Side-chain swaps in a minibinder against a Catenulispora DUF5130 protein

The target was a DUF5130 domain-containing protein from Catenulispora.

Target sequence: MPAGDAFSARQEQDIAKAIATAEQQSGLKFSVYVGSVEGDLHAQAVRLHRQLADADLAVLVVVDPRRNQLQIVTGVEAKRRVDDRAAGLAAAAMASTFAVGDLAGGIVNGLGSLMEHAQKAPVLHGDQP

Starting binder sequence: SKIRLYLLKIENKDGKWWEIKVRIEVDKAEKFAKEIFEVAKKLAGKAAVTLSLDGKIIVKLEN

In silico complex, binder last:
């Protein structure tokens, strides 16, 4: 669920390309939501993640720029490639870039970090059809 | 191993900060904080990281 009004058309294209690249390189599904979220962002991000198609393989990035809050949620299968530590590192990279005023760049770079961690994770033969 | 929800706060030089909740094993939190420091330093040049016993990781960026 990409952001509606948070980005220029060029920035949305950059984010969409980063998503496509990350999916292609990792085999995971990526969704990015940027916008105001009511209530506890962590709880709402978990609820949004459960509503995704293929949630078990999905990585959801939720960014609320009004409240300066960010959350990454990973499905159970996604966690085998991007564990909680890797997700935390990607979130820290995003937030560090957001903090200097580059929201779109932070998302693009964070998706790259998630993709790299997914590629470095051990791949057991049982994980691949 | 016990997993805890840590509050990660990233603060820029202007006093604006971002919050993330991160699930990390308690016995690995110090290593995680060191990795966060390295990420922040790489991106911002200078950073300071504090891990508190109450489950907060505070990163101050000095850009």
């Amino acid at each position: 669920m990409p952001a509606g009004d948070a980005f220029s058309a060029r920035q949305e294209q950059d984010i969409a390309k980063a998503i496509a690249t990350a999916e292609q390189q990792s085999g995971l599904k990526f969704s990015v939501y940027v916008g105001s979220v009511e209530g506890d962002l962590h709880a709402q991000a978990v609820r949004l993640h459960r509503q995704l198609a293929d949630a078990d393989l999905a990585v959801l990035v939720v960014v609320d720029p009004r409240r300066n809050q960010l959350q990454i949620v990973t499905g159970v299968e996604a966690k085998r490639r991007v564990d909680d530590r890797a997700a935390g590192l990607a979130a820290a990279a995003m937030a560090s870039t957001f903090a200097v005023g580059d929201l779109a760049g932070g998302i693009v770079n964070g998706l790259g970090s998630l993709m790299e961690h997914a590629q470095k994770a051990p791949v057991l033969h049982g994980d691949q059809p | 191993s016990k997993i805890r929800l840590y509050l990660l706060k990233i603060e820029n030089k202007d006093g604006k900060w971002w919050e993330i909740k991160v699930r990390i094993e308690v016995d690995k939190a110090e290593k995680f904080a060191k990795e966060i420091f390295e990420v922040a330093k790489k991106l911002a040049g200078k950073a300071a990281v504090t891990l508190s016993l109450d489950g907060k990781i505070i990163v101050k960026l000095e850009n």

All structures and binding effects were computed, and none was measured.

The first mutant, p.Glu35Trp, replaced a glutamate on the binder's helix that lay against the target's Arg85 and formed a salt bridge with it. With this swap, the predicted association with the target deteriorated sharply. The complex could no longer be modelled reliably, perhaps because a bulky, neutral ring was a poor neighbour for the charged arginine. The starting sequence remained the working design.

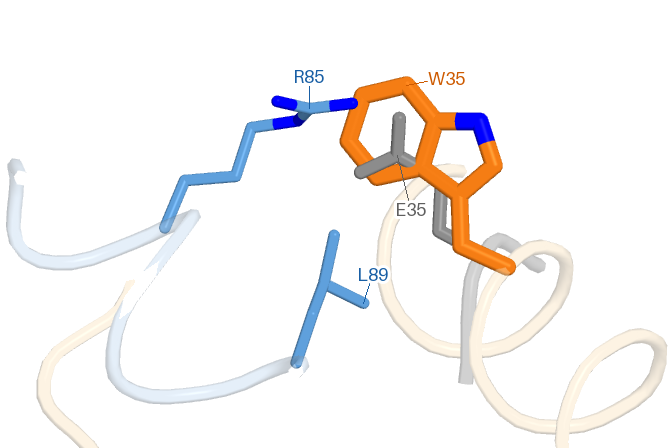
The p.Glu35Trp swap, with the old side chain in gray, the new one in orange and the target's Arg85 and Leu89 in blue. Only one of the repeated predictions is pictured each time, with dashes for its possible hydrogen bonds; only those that persist from model to model count as bonds in the text.

Next came p.Ile20Thr, on the binder's second strand, where isoleucine touched the target's Leu70, Ala91 and Ala95. Predicted binding was greatly enhanced, and this mutant became the working design. Threonine kept the contacts with Leu70 and Ala91 and added a hydrogen bond to the Leu70 backbone. It probably suited the site because it retained a branched, strand-friendly shape while bringing a hydroxyl within reach of the target's main chain.

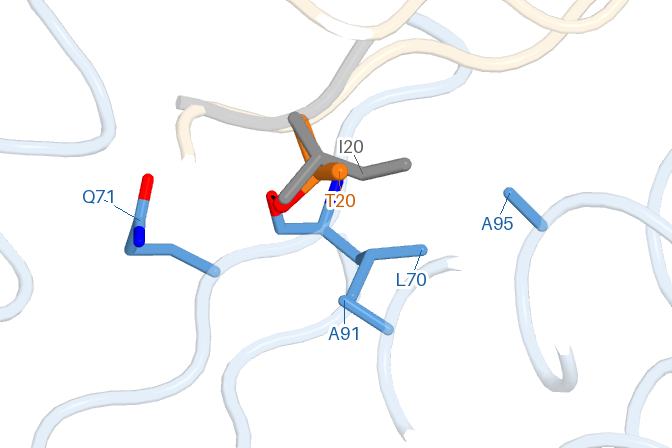
The p.Ile20Thr swap beside the target's Leu70, Gln71, Ala91 and Ala95.

On the binder's first strand, p.Leu5His changed a leucine that rested on the target's His42. It rendered the binder neither more nor less potent in the prediction and was not kept. The new histidine only grazed His42, which suggested that close packing there mattered little.

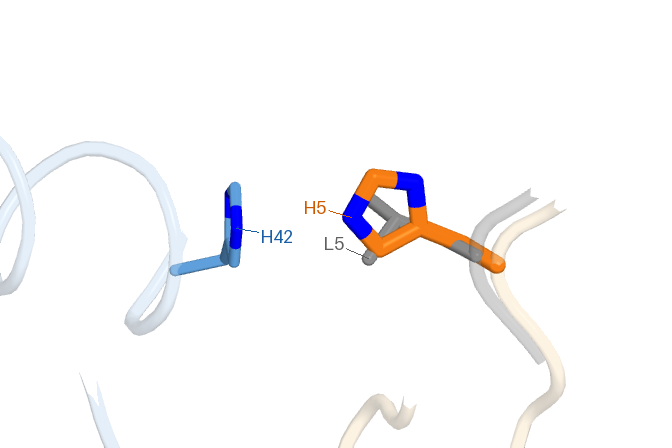
The p.Leu5His swap next to the target's His42.

The p.Val22Tyr mutant altered a second-strand valine that sat over Gly88 in a target helix. Computed binding after the swap was much weaker, so valine stayed. Tyrosine touched the target's Ala87, Gly88 and Ala91 and hydrogen-bonded to its Ile72 backbone. However, the binder's Leu5 lost its contact with the target's His42, and the binder's Arg23 lost its salt bridge to Asp84. Making room for the ring may have shifted the binder enough to break both.

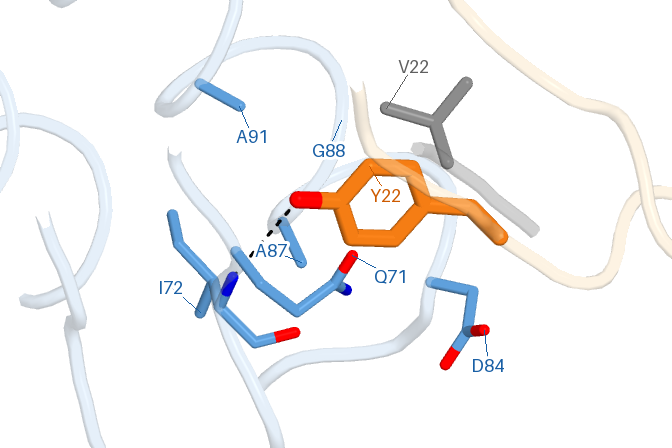
The p.Val22Tyr swap among the target's Ile72, Asp84, Ala87, Gly88 and Ala91.

On the same strand, p.Glu19Ile replaced a residue whose backbone hydrogen-bonded to the backbones of the target's Asn68 and Leu70. With isoleucine, the modelled association deteriorated badly, and the swap was dropped. No dependable binding arrangement emerged. The contacts did not explain this, since isoleucine could in principle have made the same backbone bonds.

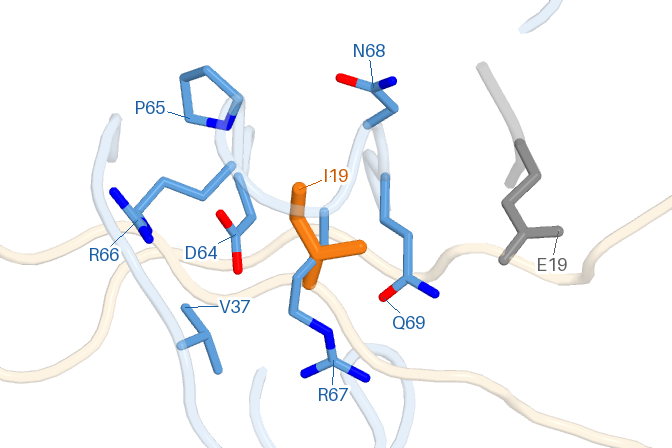
The p.Glu19Ile mutant laid onto the working design's pose, near the target's Arg67, Asn68 and Gln69.

The neighbouring swap, p.Trp18Arg, removed a tryptophan that nestled among the target's Val63, Asp64, Pro65, Asn68, Gln69, Ala95, Phe98, Ala99 and Leu103. Predicted binding was severely diminished, and tryptophan was retained. The mutant could not be placed on the target with any certainty. A flexible, charged arginine was probably a poor substitute for a broad aromatic ring in this largely nonpolar pocket.

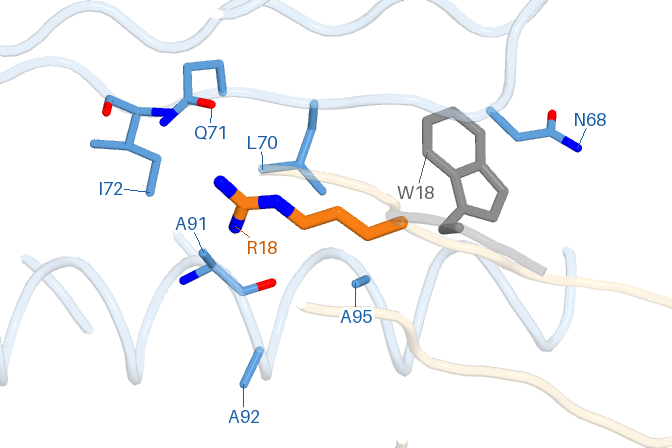
The p.Trp18Arg mutant superimposed on the working design's pose, with the target's Asn68, Leu70, Ala91 and Ala95.

With p.Val22Thr, the binder's valine over the target's Gly88 changed again. The swap left predicted binding potency about where it was and was not carried forward. Threonine made only light contact with the target's Asp84 and Gly88. Because it is nearly the same shape as valine, the contrast with tyrosine suggested that size counted for more than polarity here.

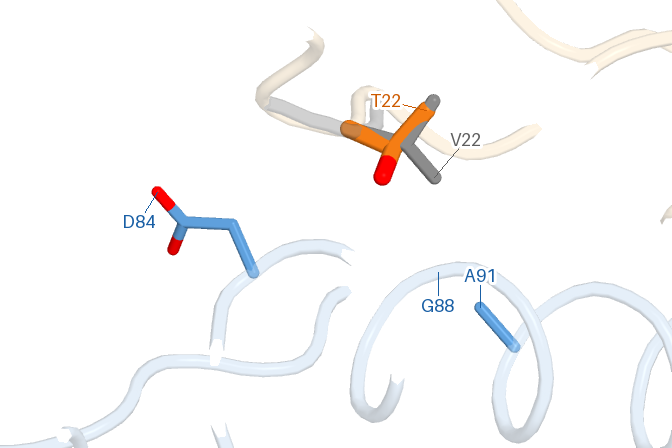
The p.Val22Thr swap facing the target's Asp84, Gly88 and Ala91.

Back on the binder's helix, p.Glu35Asp shortened the side chain paired with the target's Arg85. Expected binding afterwards was about the same, and the working design kept glutamate. Aspartate preserved the salt bridge, although the binder's Lys31 now brought its own positive charge near Arg85. Set beside the tryptophan mutant, this implied that an acid of either length could serve.

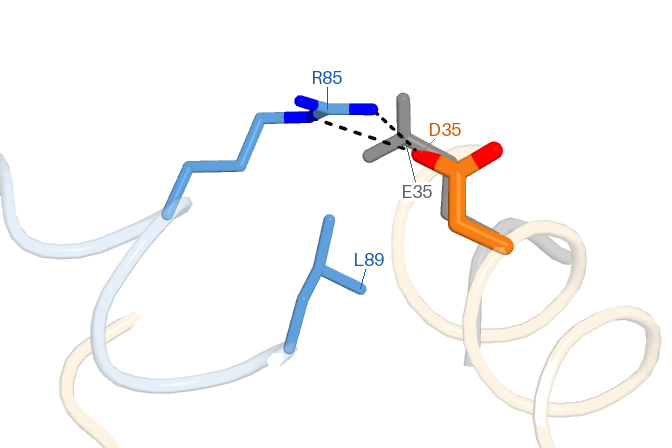
The p.Glu35Asp swap beside the target's Arg85 and Leu89.

The double mutant p.Ile10Asn + p.Glu19Met changed a first-strand isoleucine lying on the target's Ala95 and Ser96, along with the glutamate whose backbone paired with the target's Asn68 and Leu70. With both swaps, the predicted association worsened greatly, and neither was kept. There was no trustworthy model of the complex. Losing nonpolar packing at binder position 10 may have hurt, but that could not be separated from the change at position 19.

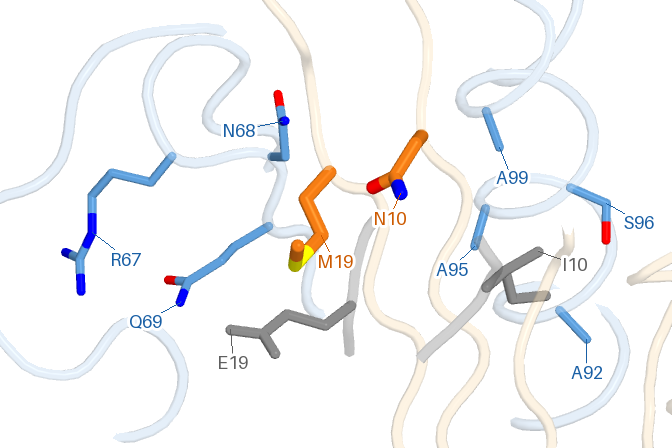
The p.Ile10Asn + p.Glu19Met mutant laid onto the working design's pose, near the target's Asn68, Gln69, Ala95 and Ser96.

Then p.Thr20Gln replaced the binder's threonine that touched the target's Leu70 and Ala91 and hydrogen-bonded to the Leu70 backbone. Computed binding was greatly diminished, so threonine stayed. Glutamine still touched both residues but lacked the hydrogen bond. Polarity alone was apparently not enough, as the longer side chain probably held its polar group in an unsuitable place.

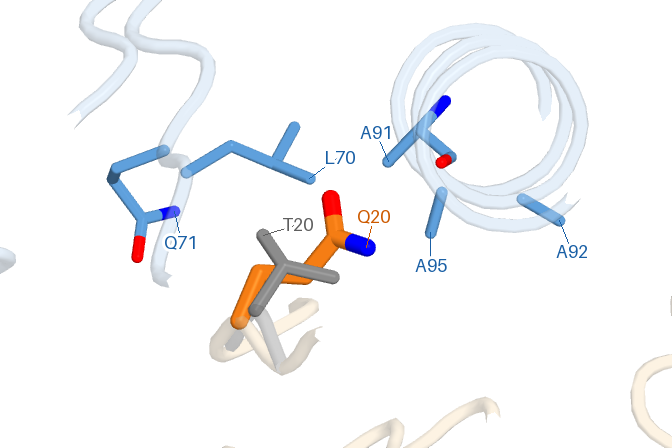
The p.Thr20Gln swap among the target's Leu70, Gln71, Ala91 and Ala95.

In p.Glu19His + p.Thr20Asn, two adjacent binder residues that hydrogen-bonded to the target's Leu70 backbone changed together. The pair rendered the binder far less potent in the prediction and was set aside. The bound position was too uncertain to yield contacts. Either swap could have been responsible, since single swaps away from Glu19 and Thr20 had each been costly.

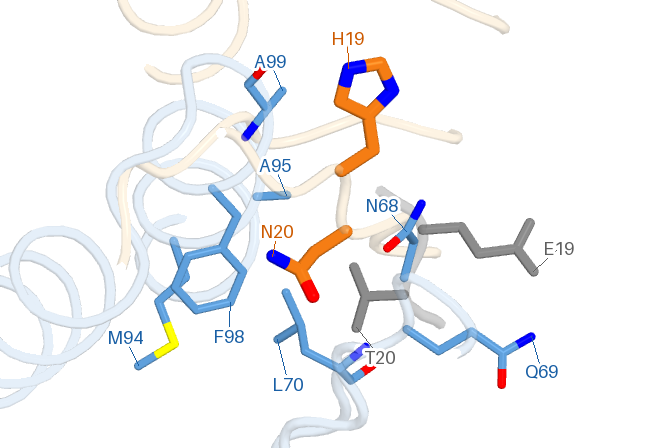
The p.Glu19His + p.Thr20Asn mutant overlaid on the working design's pose, with the target's Asn68, Gln69, Leu70 and Ala95.

The p.Ile10Leu + p.Trp18Thr mutant altered the isoleucine on the target's Ala95 and Ser96 and the tryptophan in the target pocket around Phe98. Predicted binding after these swaps was much weaker, and both were discarded. Again, no reliable complex was obtained. Threonine was probably too small to fill the pocket, though the leucine may also have contributed.

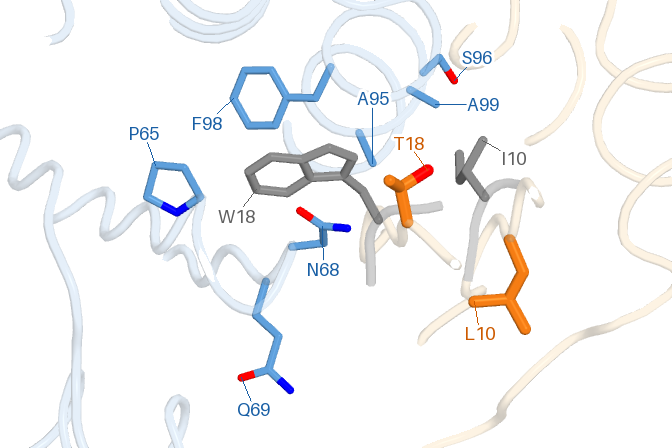
The p.Ile10Leu + p.Trp18Thr mutant laid onto the working design's pose, near the target's Pro65, Ala95, Ser96 and Phe98.

On the second strand, p.Lys21Tyr replaced a lysine that formed a salt bridge with the target's Asp40, leaned on its His42 and made a backbone hydrogen bond to its Gln71. With tyrosine, the modelled association seemed to hold, and the working design was unchanged. The His42 and Gln71 contacts survived while the salt bridge disappeared, so that charge pair appeared dispensable.

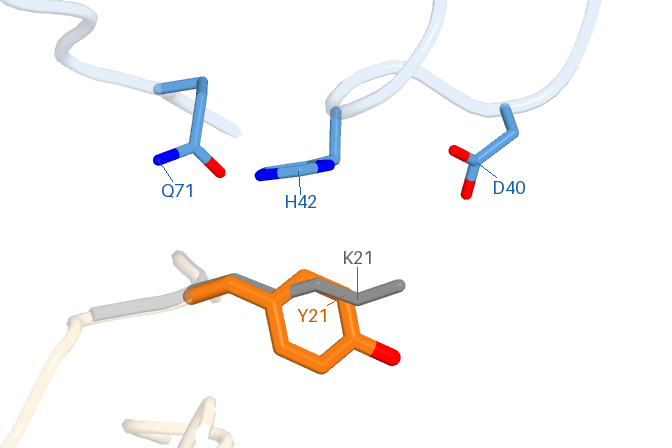
The p.Lys21Tyr swap beside the target's Asp40, His42 and Gln71.

Next was p.Trp17Ser + p.Leu43Ile. The second-strand tryptophan touched the target's Asn68 and made a backbone hydrogen bond to it, while the helix leucine lay against the target's Ala93 and Ser96. Predicted binding was enhanced, and both swaps entered the working design. Serine kept the backbone bond, and isoleucine extended the helix packing to the target's Thr97. That wider contact may have helped, as may shedding a bulky ring, but neither swap was tested alone.

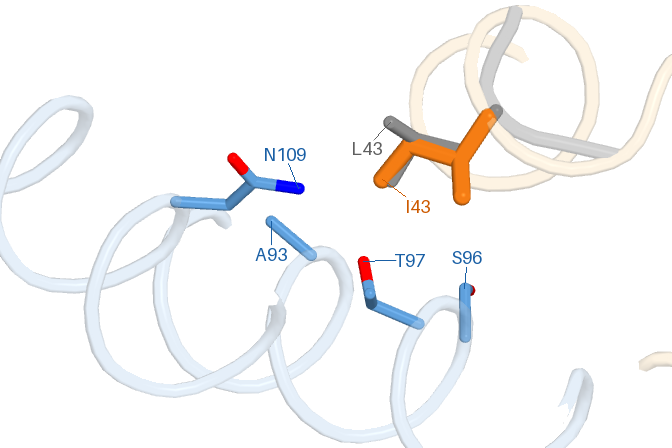
The p.Leu43Ile swap against the target's Ala93, Ser96 and Thr97.

Also on the binder's helix, p.Ile36Ala trimmed a side chain that contacted the target's Ala92. It rendered the binder more potent in the prediction and was carried forward. Alanine only brushed the target's Leu89 and Ala92, but the binder's Ile10 gained contact with Ala92 and its Thr20 regained contact with Ala91, while its Phe32 came away from the target's Arg85. The smaller residue may have let the binder's strands settle closer to the target helix.

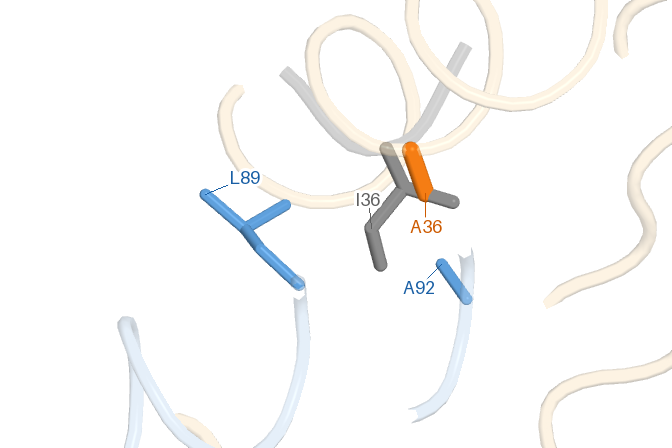
The p.Ile36Ala swap facing the target's Leu89 and Ala92.

The p.Lys16Met + p.Lys21Val mutant replaced two second-strand lysines, one skimming the target's Ala99 and the other engaging its Asp40, His42 and Gln71. Computed binding afterwards was about the same, and the pair was not adopted. Methionine settled against Ala99, and valine kept the His42 and Gln71 contacts without the salt bridge. The binder's Leu5 also lost touch with His42. These changes may have been minor or may have cancelled out.

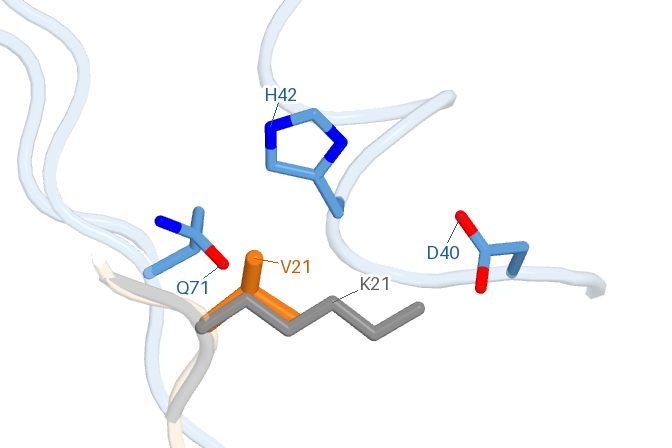
The p.Lys21Val swap beside the target's Asp40, His42 and Gln71.

The best design overall carried p.Trp17Ser + p.Ile20Thr + p.Ile36Ala + p.Leu43Ile. It was predicted to bind far better than the starting binder, and its interface was modelled with confidence.

Final binder sequence: SKIRLYLLKIENKDGKSWETKVRIEVDKAEKFAKEAFEVAKKIAGKAAVTLSLDGKIIVKLEN

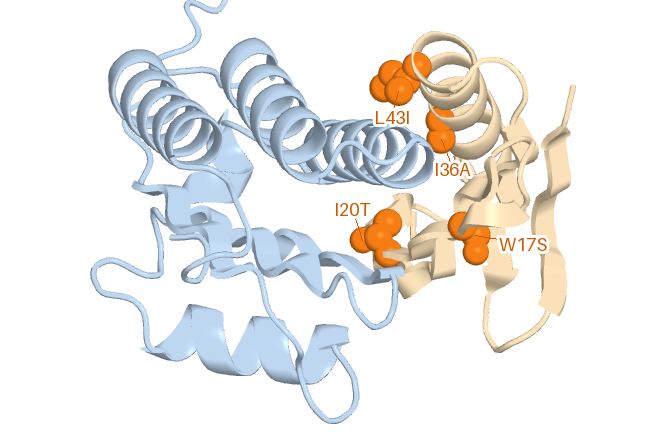
The final complex, with the target in pale blue, the binder in pale orange and the side chains that differ from the start as orange spheres.

Against this target, the predictions favored a binder strand that paired with the backbone of the target's Asn68 and Leu70. Along that strand, they preferred a large aromatic at position 18 to fill the pocket, threonine at 20 to bond to the Leu70 backbone, and a compact valine or threonine at 22 over the target's Gly88. Glutamate was favored at 19, for reasons the contacts left unclear. An acid at binder position 35 complemented the target's Arg85, and the binder's Arg23, never varied, paired with Asp84.

The target's alanine-rich helix was best matched by nonpolar binder residues, including isoleucine at 10 and 43 and a small alanine at 36, though only the alanine was tested alone. Binder positions 5, 16, 17 and 21 tolerated the swaps tried. The predictions argued against bulky rings at 22 or 35, a longer polar side chain at 20, and giving up Trp18 or Glu19.